The target is a bacterial DUF411 domain-containing protein.

Target sequence: MKTLAFLLSLLAFQALAGELTAYYSPSCGCCSKYFSRLERDGFNVKRVEVSPERLMEIKSQLGVPPQLRSCHTMVYEGRFIEGHVPPEGVRRVLKDRSLKGVASPHGRDSAMGGYEKQYETVRR

Starting minibinder sequence: NRLYNEFKRVYDYQKREFERRARRLRRRRGGSGTPEEQFQQDLEEIVPPDRLAWFRMMQEYLERHA

Computed backbone of the complex, before any changes:
């Protein structure tokens, strides 16, 4: 008469999918490599091609700093990831609901489709 | 139109940053030609590819909707 444990286990296995939605413009050359690198490193990335106009609207709605805007933006639960943010910064967005987002300035590593070494947090 | 104004605001902000980088480059290396001609030629050196692609897309948008 004790069958309660099985149902709890099934619910636990259903409770995941830190899915990052990656919006990018058609002209974005380096972002595909960045998304692929994240996927190889264990992140769940849903890629969504959008018009440049739609991408600008998304960045404005999320409050992405103008000086950091580029041809892609990832989003998790309304928090942005702008630029080639390293896994440490991406994990911050997954865990810290108090952030507006994280961003990395573009440098040499971004140009090669890799991760930047540093990121900054953007708070509300 | 609000979208045009947002594109223009972001474009102008980034252009000022890139112009500052271009002026620093010219002081170190020198240069010739008009400031705008030299700026356009220097963009690939001073601006990373993803930012350059986005910057030029904004410029094309503004030109089409001017």
């Amino acid at each position: 008469m004790k069958t309660l444990a099985f149902l709890l286990s099934l619910l636990a296995f259903q409770a995941l999918a830190g899915e990052l939605t990656a919006y990018y413009s058609p002209s974005c050359g380096c972002c595909s490599k960045y998304f692929s690198r994240l996927e190889r490193d264990g992140f769940n990335v849903k890629r969504v091609e959008v018009s440049p106009e739609r991408l600008m609207e998304i960045k404005s709605q999320l409050g992405v700093p103008p000086q950091l805007r580029s041809c892609h933006t990832m989003v998790y639960e309304g928090r942005f990831i702008e630029g080639h943010v390293p896994p440490e910064g991406v994990r911050r967005v997954l865990k810290d609901r108090s952030l507006k987002g994280v961003a990395s300035p573009h440098g040499r590593d971004s140009a090669m489709g890799g991760y930047e070494k540093q990121y900054e947090t953007v708070r509300r | 139109n609000r979208l045009y104004n947002e594109f223009k605001r972001v474009y102008d902000y980034q252009k000022r940053e890139f112009e500052r980088r271009a002026r620093r480059l010219r002081r170190r290396r020198g240069g010739s030609g008009t400031p705008e001609e030299q700026f356009q030629q220097d963009l690939e050196e001073i601006v990373p590819p993803d930012r350059l692609a986005w910057f030029r897309m904004m410029q094309e948008y503004l030109e089409r909707h001017a």

All structures described here are computed, and every gain, loss or preservation of binding is likewise a prediction rather than a measurement.

The first candidate carries the mutation D50E, in the binder's third helix, and is predicted to stabilize the complex. The original aspartate hydrogen-bonds to the backbone of target C30 and rests against C30 and C71. Glutamate stays in contact with both cysteines but gives up the backbone bond, reaching target H106 and hydrogen-bonding there instead. The charge is unchanged, so the benefit probably comes from the extra methylene, which brings the carboxylate within range of the histidine. This candidate becomes the reference, the design on which further mutations are made and against which they are judged.

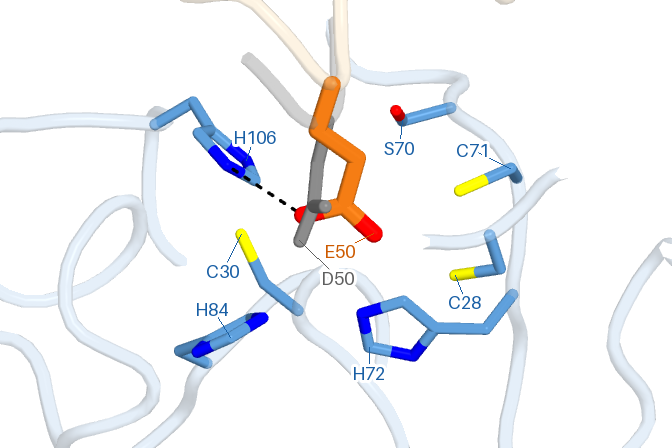
D50E near target C30, C71 and H106, with the old side chain in gray, the new one in orange and target residues in blue. The close-ups each come from a single predicted structure, whose polar contacts are dashed; the text follows the consensus of the predictions, so the two can differ.

With L3R, in the first helix, predicted affinity decreases sharply. The leucine lies against target E53 and M56. Arginine still touches E53 and forms a salt bridge with target E57, but it leaves the methionine. An exposed ion pair must compete with water, and here it seems a poor exchange for a nonpolar contact. L3 is retained.

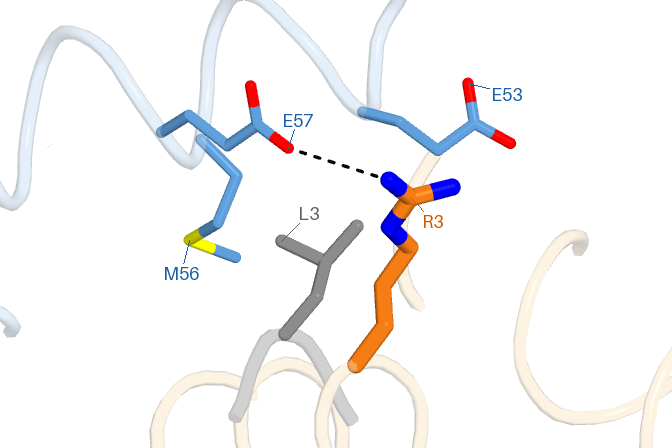
L3R beside target E53, M56 and E57.

One helical turn along, F7L scores far below the reference. The phenylalanine covers the same target residues as binder L3, namely E53 and M56. The leucine variant cannot be placed reliably on the target, so its contacts are unknown. Hydrophobicity alone appears insufficient, and the broad face of the phenyl ring may be what this surface needs.

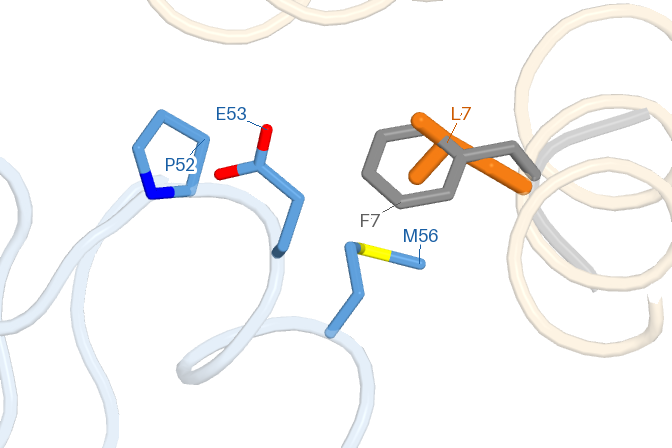
F7L with target P52, E53 and M56.

Back in the third helix, E50Y is predicted to destabilize the complex. Like glutamate, tyrosine touches target C30 and hydrogen-bonds to H106, but it loses C71 and extends toward S110 and A111. Other contacts also lapse: binder P48 with target H106, binder W54 with target P52, and the salt bridge from binder R64 to target E53. The bulky, neutral ring may alter how the helix sits, and E50 stays.

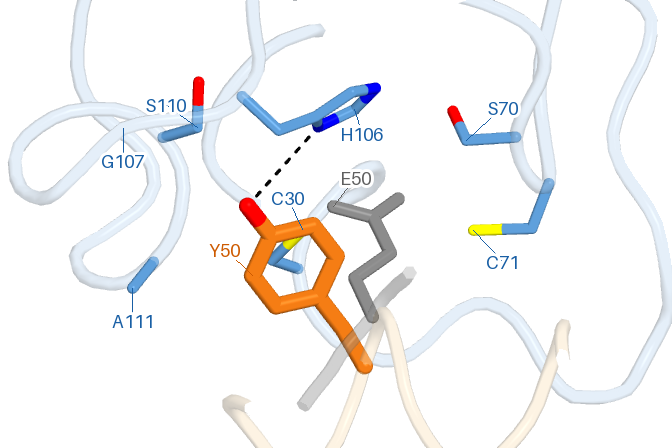
E50Y among target C30, C71, H106, S110 and A111.

Predicted affinity falls steeply with E6V. In the first helix, this glutamate touches target M56 and S60, hydrogen-bonds to S60 and forms a salt bridge with R69. No dependable model of the mutant complex emerges. Valine cannot make the polar interactions, but it is also short and β-branched, a shape that helices accommodate poorly. This candidate alone cannot separate those explanations.

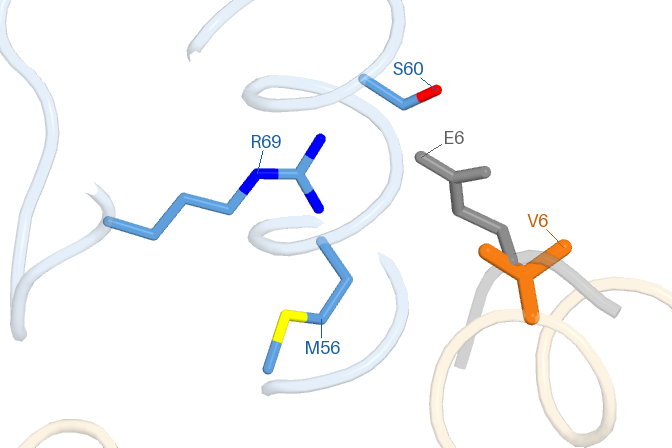
E6V alongside target M56, S60 and R69.

The candidate with V10N, also in the first helix, scores below the reference. Valine sits among target M56, P66 and R69, whereas asparagine touches the methionine and proline without forming a hydrogen bond. Binder R9 moves away from target R69, and new contacts appear in the third helix, including hydrogen bonds from binder E50 to target H72 and from binder R51 to the R69 backbone. These do not compensate, perhaps because the amide loses contact with water without finding a partner.

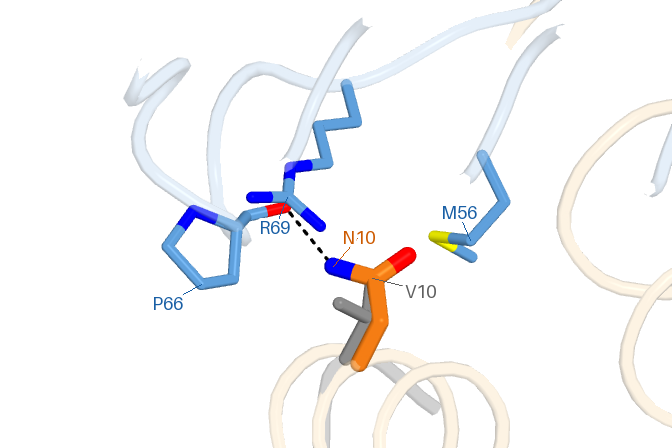
V10N with target M56, P66 and R69.

Next door, R9D is predicted to destabilize the complex severely. The binder's arginine lies close to target R69, so reversing its charge might be expected to turn repulsion into attraction. Instead, the binder's position on the target becomes uncertain, and the known contacts do not explain why. Aspartate's low helix propensity, or repulsion from binder E6 a turn away, could contribute. The reference keeps R9.

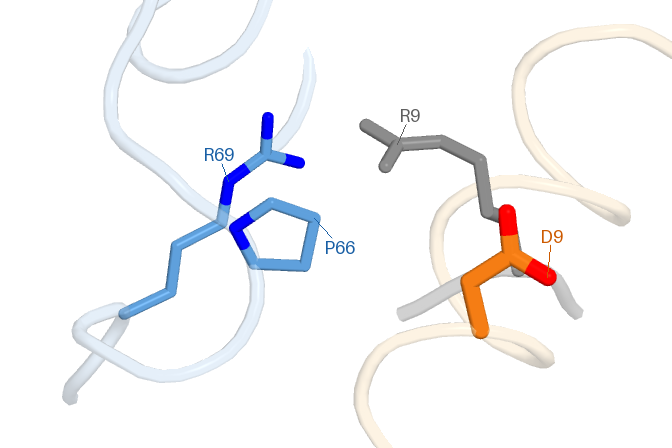
R9D near target P66 and R69.

With V10S, predicted affinity increases. Serine gives up valine's contacts with target M56 and R69, but stays against P66 and hydrogen-bonds to its backbone. Proline has no amide hydrogen, so the partner is its carbonyl oxygen, which a hydroxyl can satisfy and a valine cannot. Binder Q14 also gains contact with target Q67, while binder E6 and W54 draw away from M56. A small, well-placed donor seems to suit this site better than either valine or the larger asparagine. S10 joins E50 in the new reference.

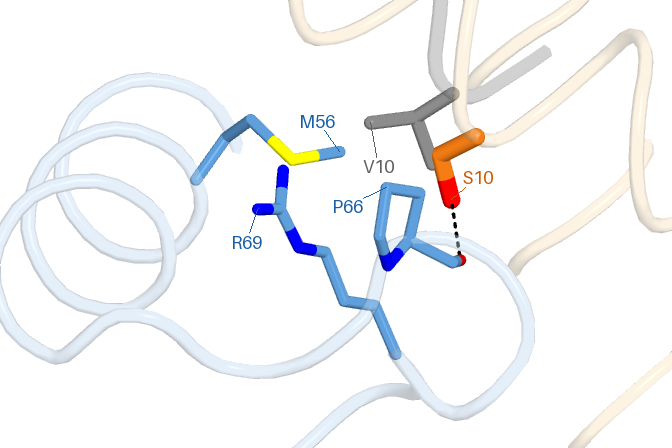
V10S beside target M56, P66 and R69.

R51Q, in the third helix, scores above that reference. The arginine's only steady contact at this stage is with target H106. Glutamine preserves it and adds hydrogen bonds to target S70 and the backbone of R69. Neighboring binder E50 gains a hydrogen bond to target H84 while losing contact with C30. The shorter amide, able both to donate and to accept, appears better matched to this loop than a long cationic side chain. Q51 is carried forward into the reference.

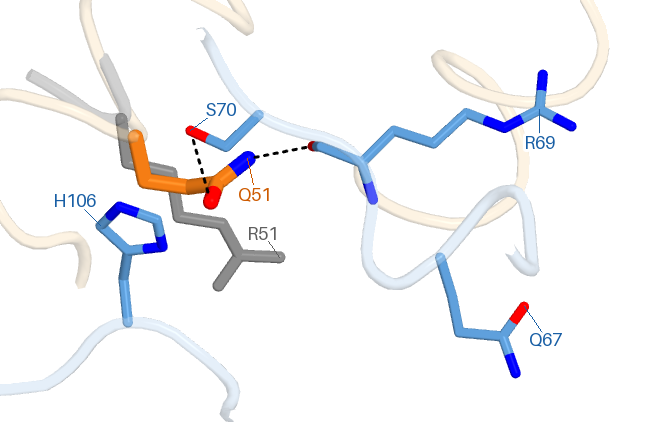
R51Q with target Q67, R69, S70 and H106.

Q14L, in the first helix, is predicted to destabilize the complex. Glutamine hydrogen-bonds to the backbone at target P66 and R69 and leans against Q67, whereas leucine only grazes R69. Among other shifts, binder S10 loses its close fit against target P66, and binder E50 loses its bond to target H84. The exposed backbone of this loop probably needs a polar partner, which a hydrocarbon of similar size cannot supply. Q14 remains.

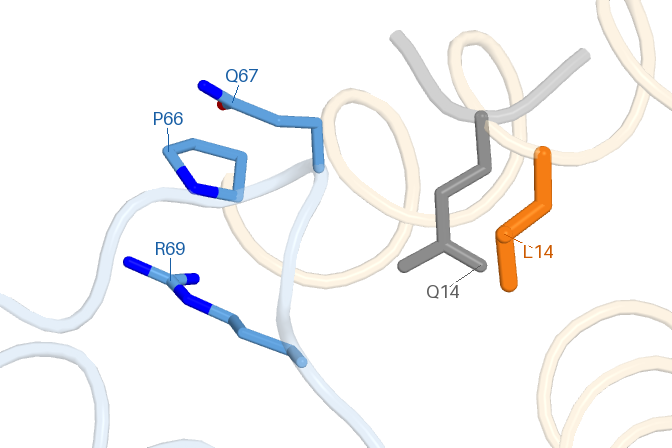
Q14L facing target P66, Q67 and R69.

E6L leaves predicted affinity essentially unchanged. Glutamate's hydrogen bond to target S60 and salt bridge with R69 both disappear, and leucine settles against S60 and M56, while binder L3 loses contact with that methionine. The polar interactions are therefore replaceable, at least in this background. The earlier result with valine may owe more to short reach or β-branching than to the missing charge. With no gain, the reference keeps E6.

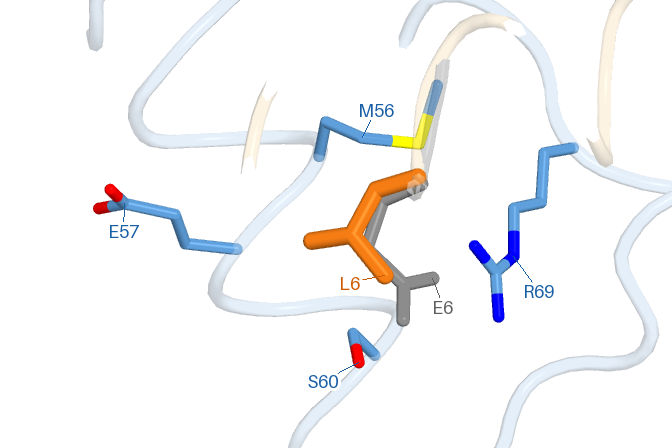
E6L with target M56, S60 and R69.

The candidate bearing Q41R, in the second helix, scores level with the reference. Neither glutamine nor arginine makes a lasting contact with the target, and the only gain elsewhere is a contact between binder E50 and target C30. Added charge away from the interface seems to matter little here, and the mutation is not kept.

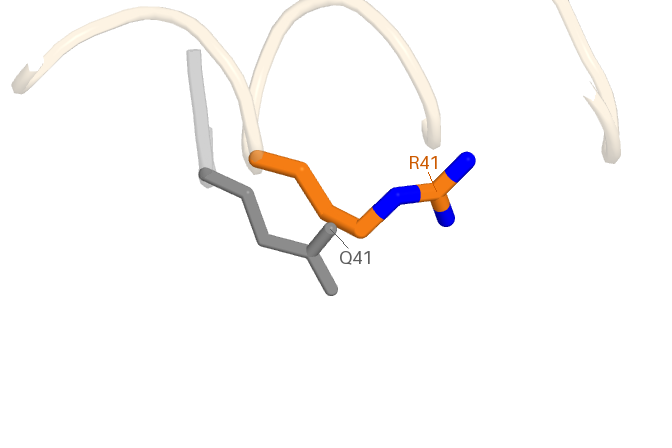
Q41R, with no target residue near enough to be drawn.

Near the end of the third helix, R64D is predicted neither to stabilize nor to destabilize the complex. The arginine forms a salt bridge with target E53 in the starting design, but only brushes it in the current reference. Aspartate makes no persistent contact. Tolerance of a full charge reversal suggests that this peripheral pairing contributes little, and the reference is unchanged.

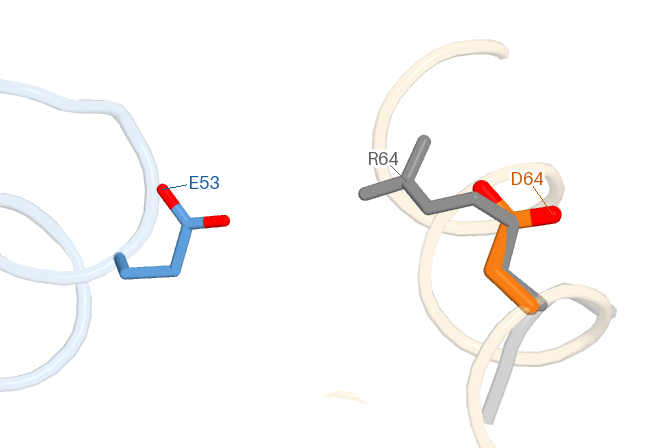
R64D and target E53.

F7L, now made in the reference containing S10 and Q51, again brings a large decrease in predicted affinity. The phenylalanine still lies over target E53 and M56, and the leucine variant again has no trustworthy binding arrangement. The added hydrogen bonds elsewhere apparently do not relieve the dependence on this ring.

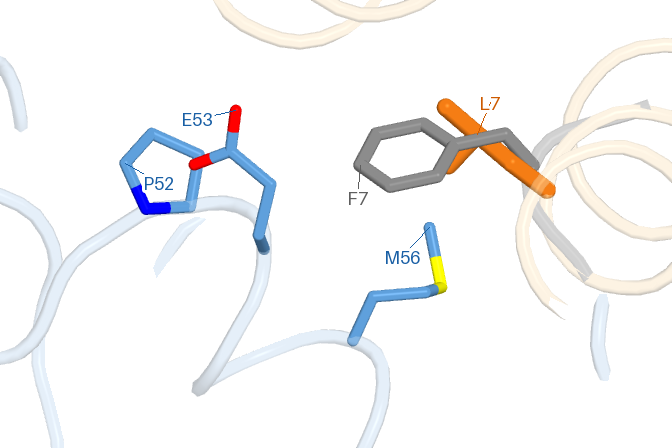
F7L laid onto the earlier design's pose, with target P52, E53 and M56.

S10N scores far below the reference. Serine's hydrogen bond to the backbone of target P66 is lost, along with its contact with that residue. Asparagine instead touches target M56 and R69 and hydrogen-bonds to R69, while binder Q14 loses contact with target Q67 and binder P48 with target G107. Asparagine thus trails both valine and serine, even when it finds a partner. The site seems to reward a compact side chain and a bond to P66 specifically, more than polarity in general.

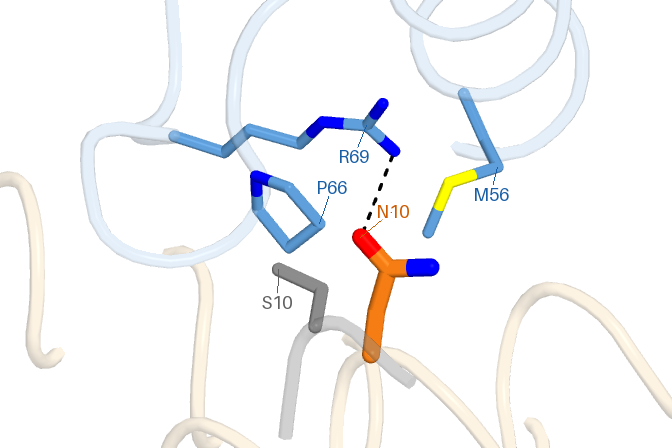
S10N among target M56, P66 and R69.

F7H is predicted to destabilize the complex greatly. It replaces the phenyl ring over target E53 and M56 with a smaller, polar imidazole, and the resulting model is too uncertain for contacts to be read. Leucine preserves hydrophobicity and histidine preserves aromaticity, yet neither substitutes for phenylalanine. The position probably needs a ring that is both large and nonpolar.

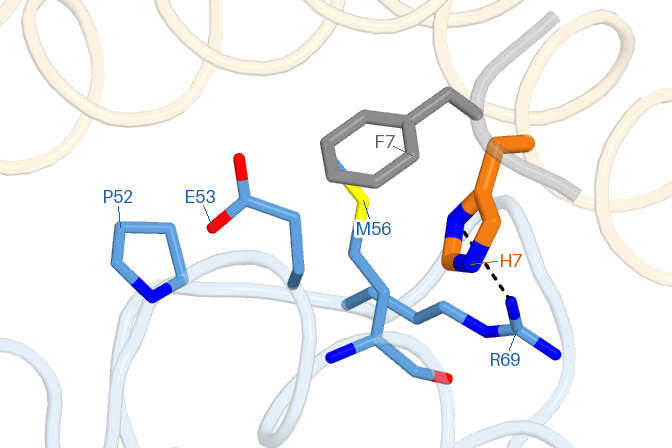
F7H with target P52, E53, M56 and R69.

Predicted affinity drops markedly with E50A. In the reference, the glutamate fits against target C28, C71 and H106 and hydrogen-bonds to H84 and H106. Alanine makes only glancing contact with C30 and H106, and binder Q51 also loses its hydrogen bonds to target S70 and the R69 backbone. E50 thus appears to hold its neighbor in position as well as making its own bonds. Of the four residues tried here, glutamate alone combines a carboxylate with long reach, and it is retained.

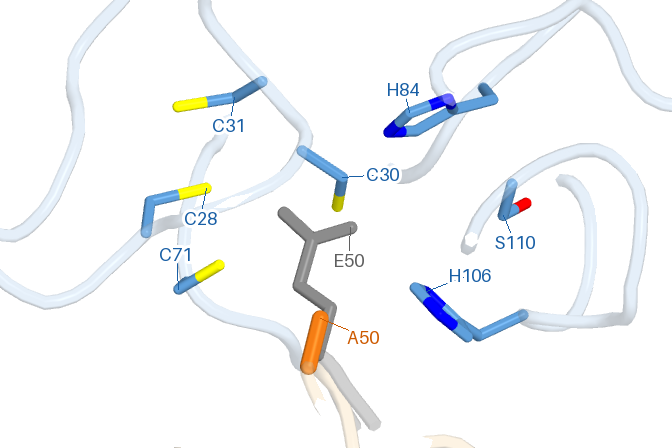
E50A amid target C28, C30, C71, H84 and H106.

In the first helix, Y13K scores about the same as the reference. Tyrosine and lysine both lie along target P66 and Q67. The methylene chain of lysine can presumably provide much the same cover as the ring, so aromaticity seems dispensable at this position. The reference keeps Y13.

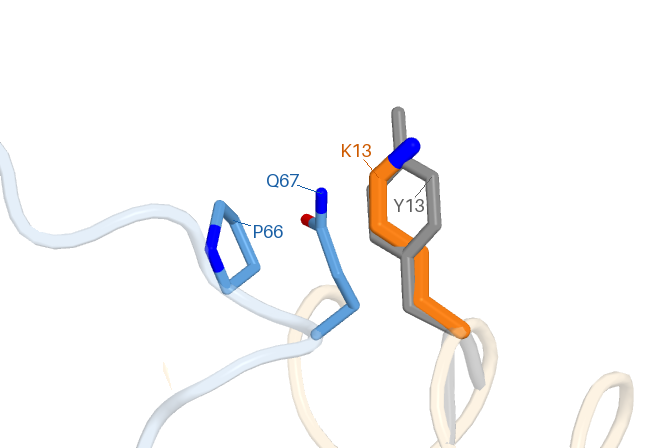
Y13K beside target P66 and Q67.

P48Y, in the loop before the third helix, has no appreciable effect on predicted affinity. Proline touches target H106 and G107, and tyrosine extends that footprint to R108 and A111. However, binder E50 loses its hydrogen bonds to target H84 and H106, while regaining contact with C30. The added surface may simply offset the disturbed polar network, and the mutation is not adopted.

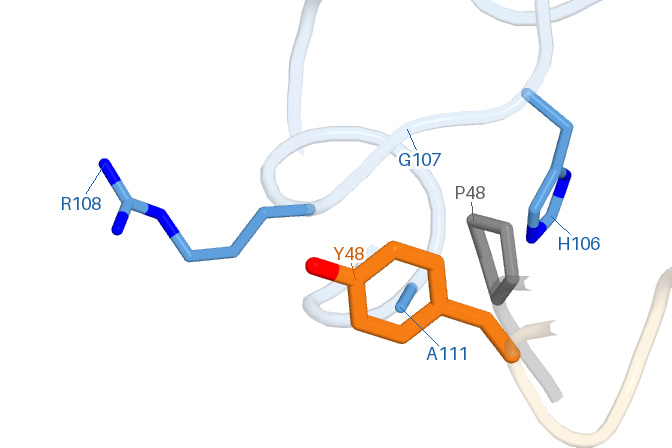
P48Y with target H106, G107, R108 and A111.

The best design overall combines D50E, V10S and R51Q. It scores far above the starting minibinder, and its interface is predicted with confidence.

Final sequence: NRLYNEFKRSYDYQKREFERRARRLRRRRGGSGTPEEQFQQDLEEIVPPEQLAWFRMMQEYLERHA

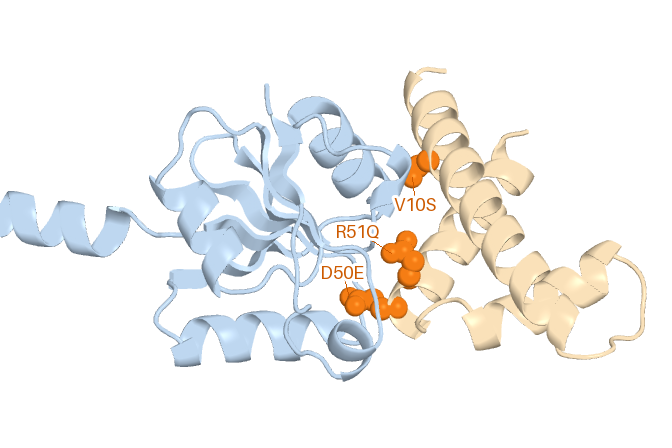
The final complex, with the target in pale blue, the binder in pale orange and the side chains that differ from the start as orange spheres.

The predictions favor a binder that meets three regions of this target, each with its own chemistry. Over the target helix bearing E53 and M56, they favor nonpolar cover from leucine at binder position 3 and phenylalanine at 7. Binder W54, M57, M58 and Y61 also contact this helix, although their importance is untested. Along the target loop from P66 to S70, they favor neutral hydrogen-bonding side chains that reach the backbone: a small serine at binder position 10 and glutamines at 14 and 51. In the target's cluster of cysteines and histidines, they favor glutamate at binder position 50, long enough to engage H84 and H106.

Binder position 6 accepts glutamate or leucine, position 9 is best left as arginine, and positions 13, 41, 48 and 64 tolerate the substitutions tried without benefit. The changes to avoid, by these predictions, are a smaller or more polar residue at 7, arginine at 3, valine at 6, aspartate at 9, asparagine at 10, leucine at 14, and either truncation or an aromatic ring at 50.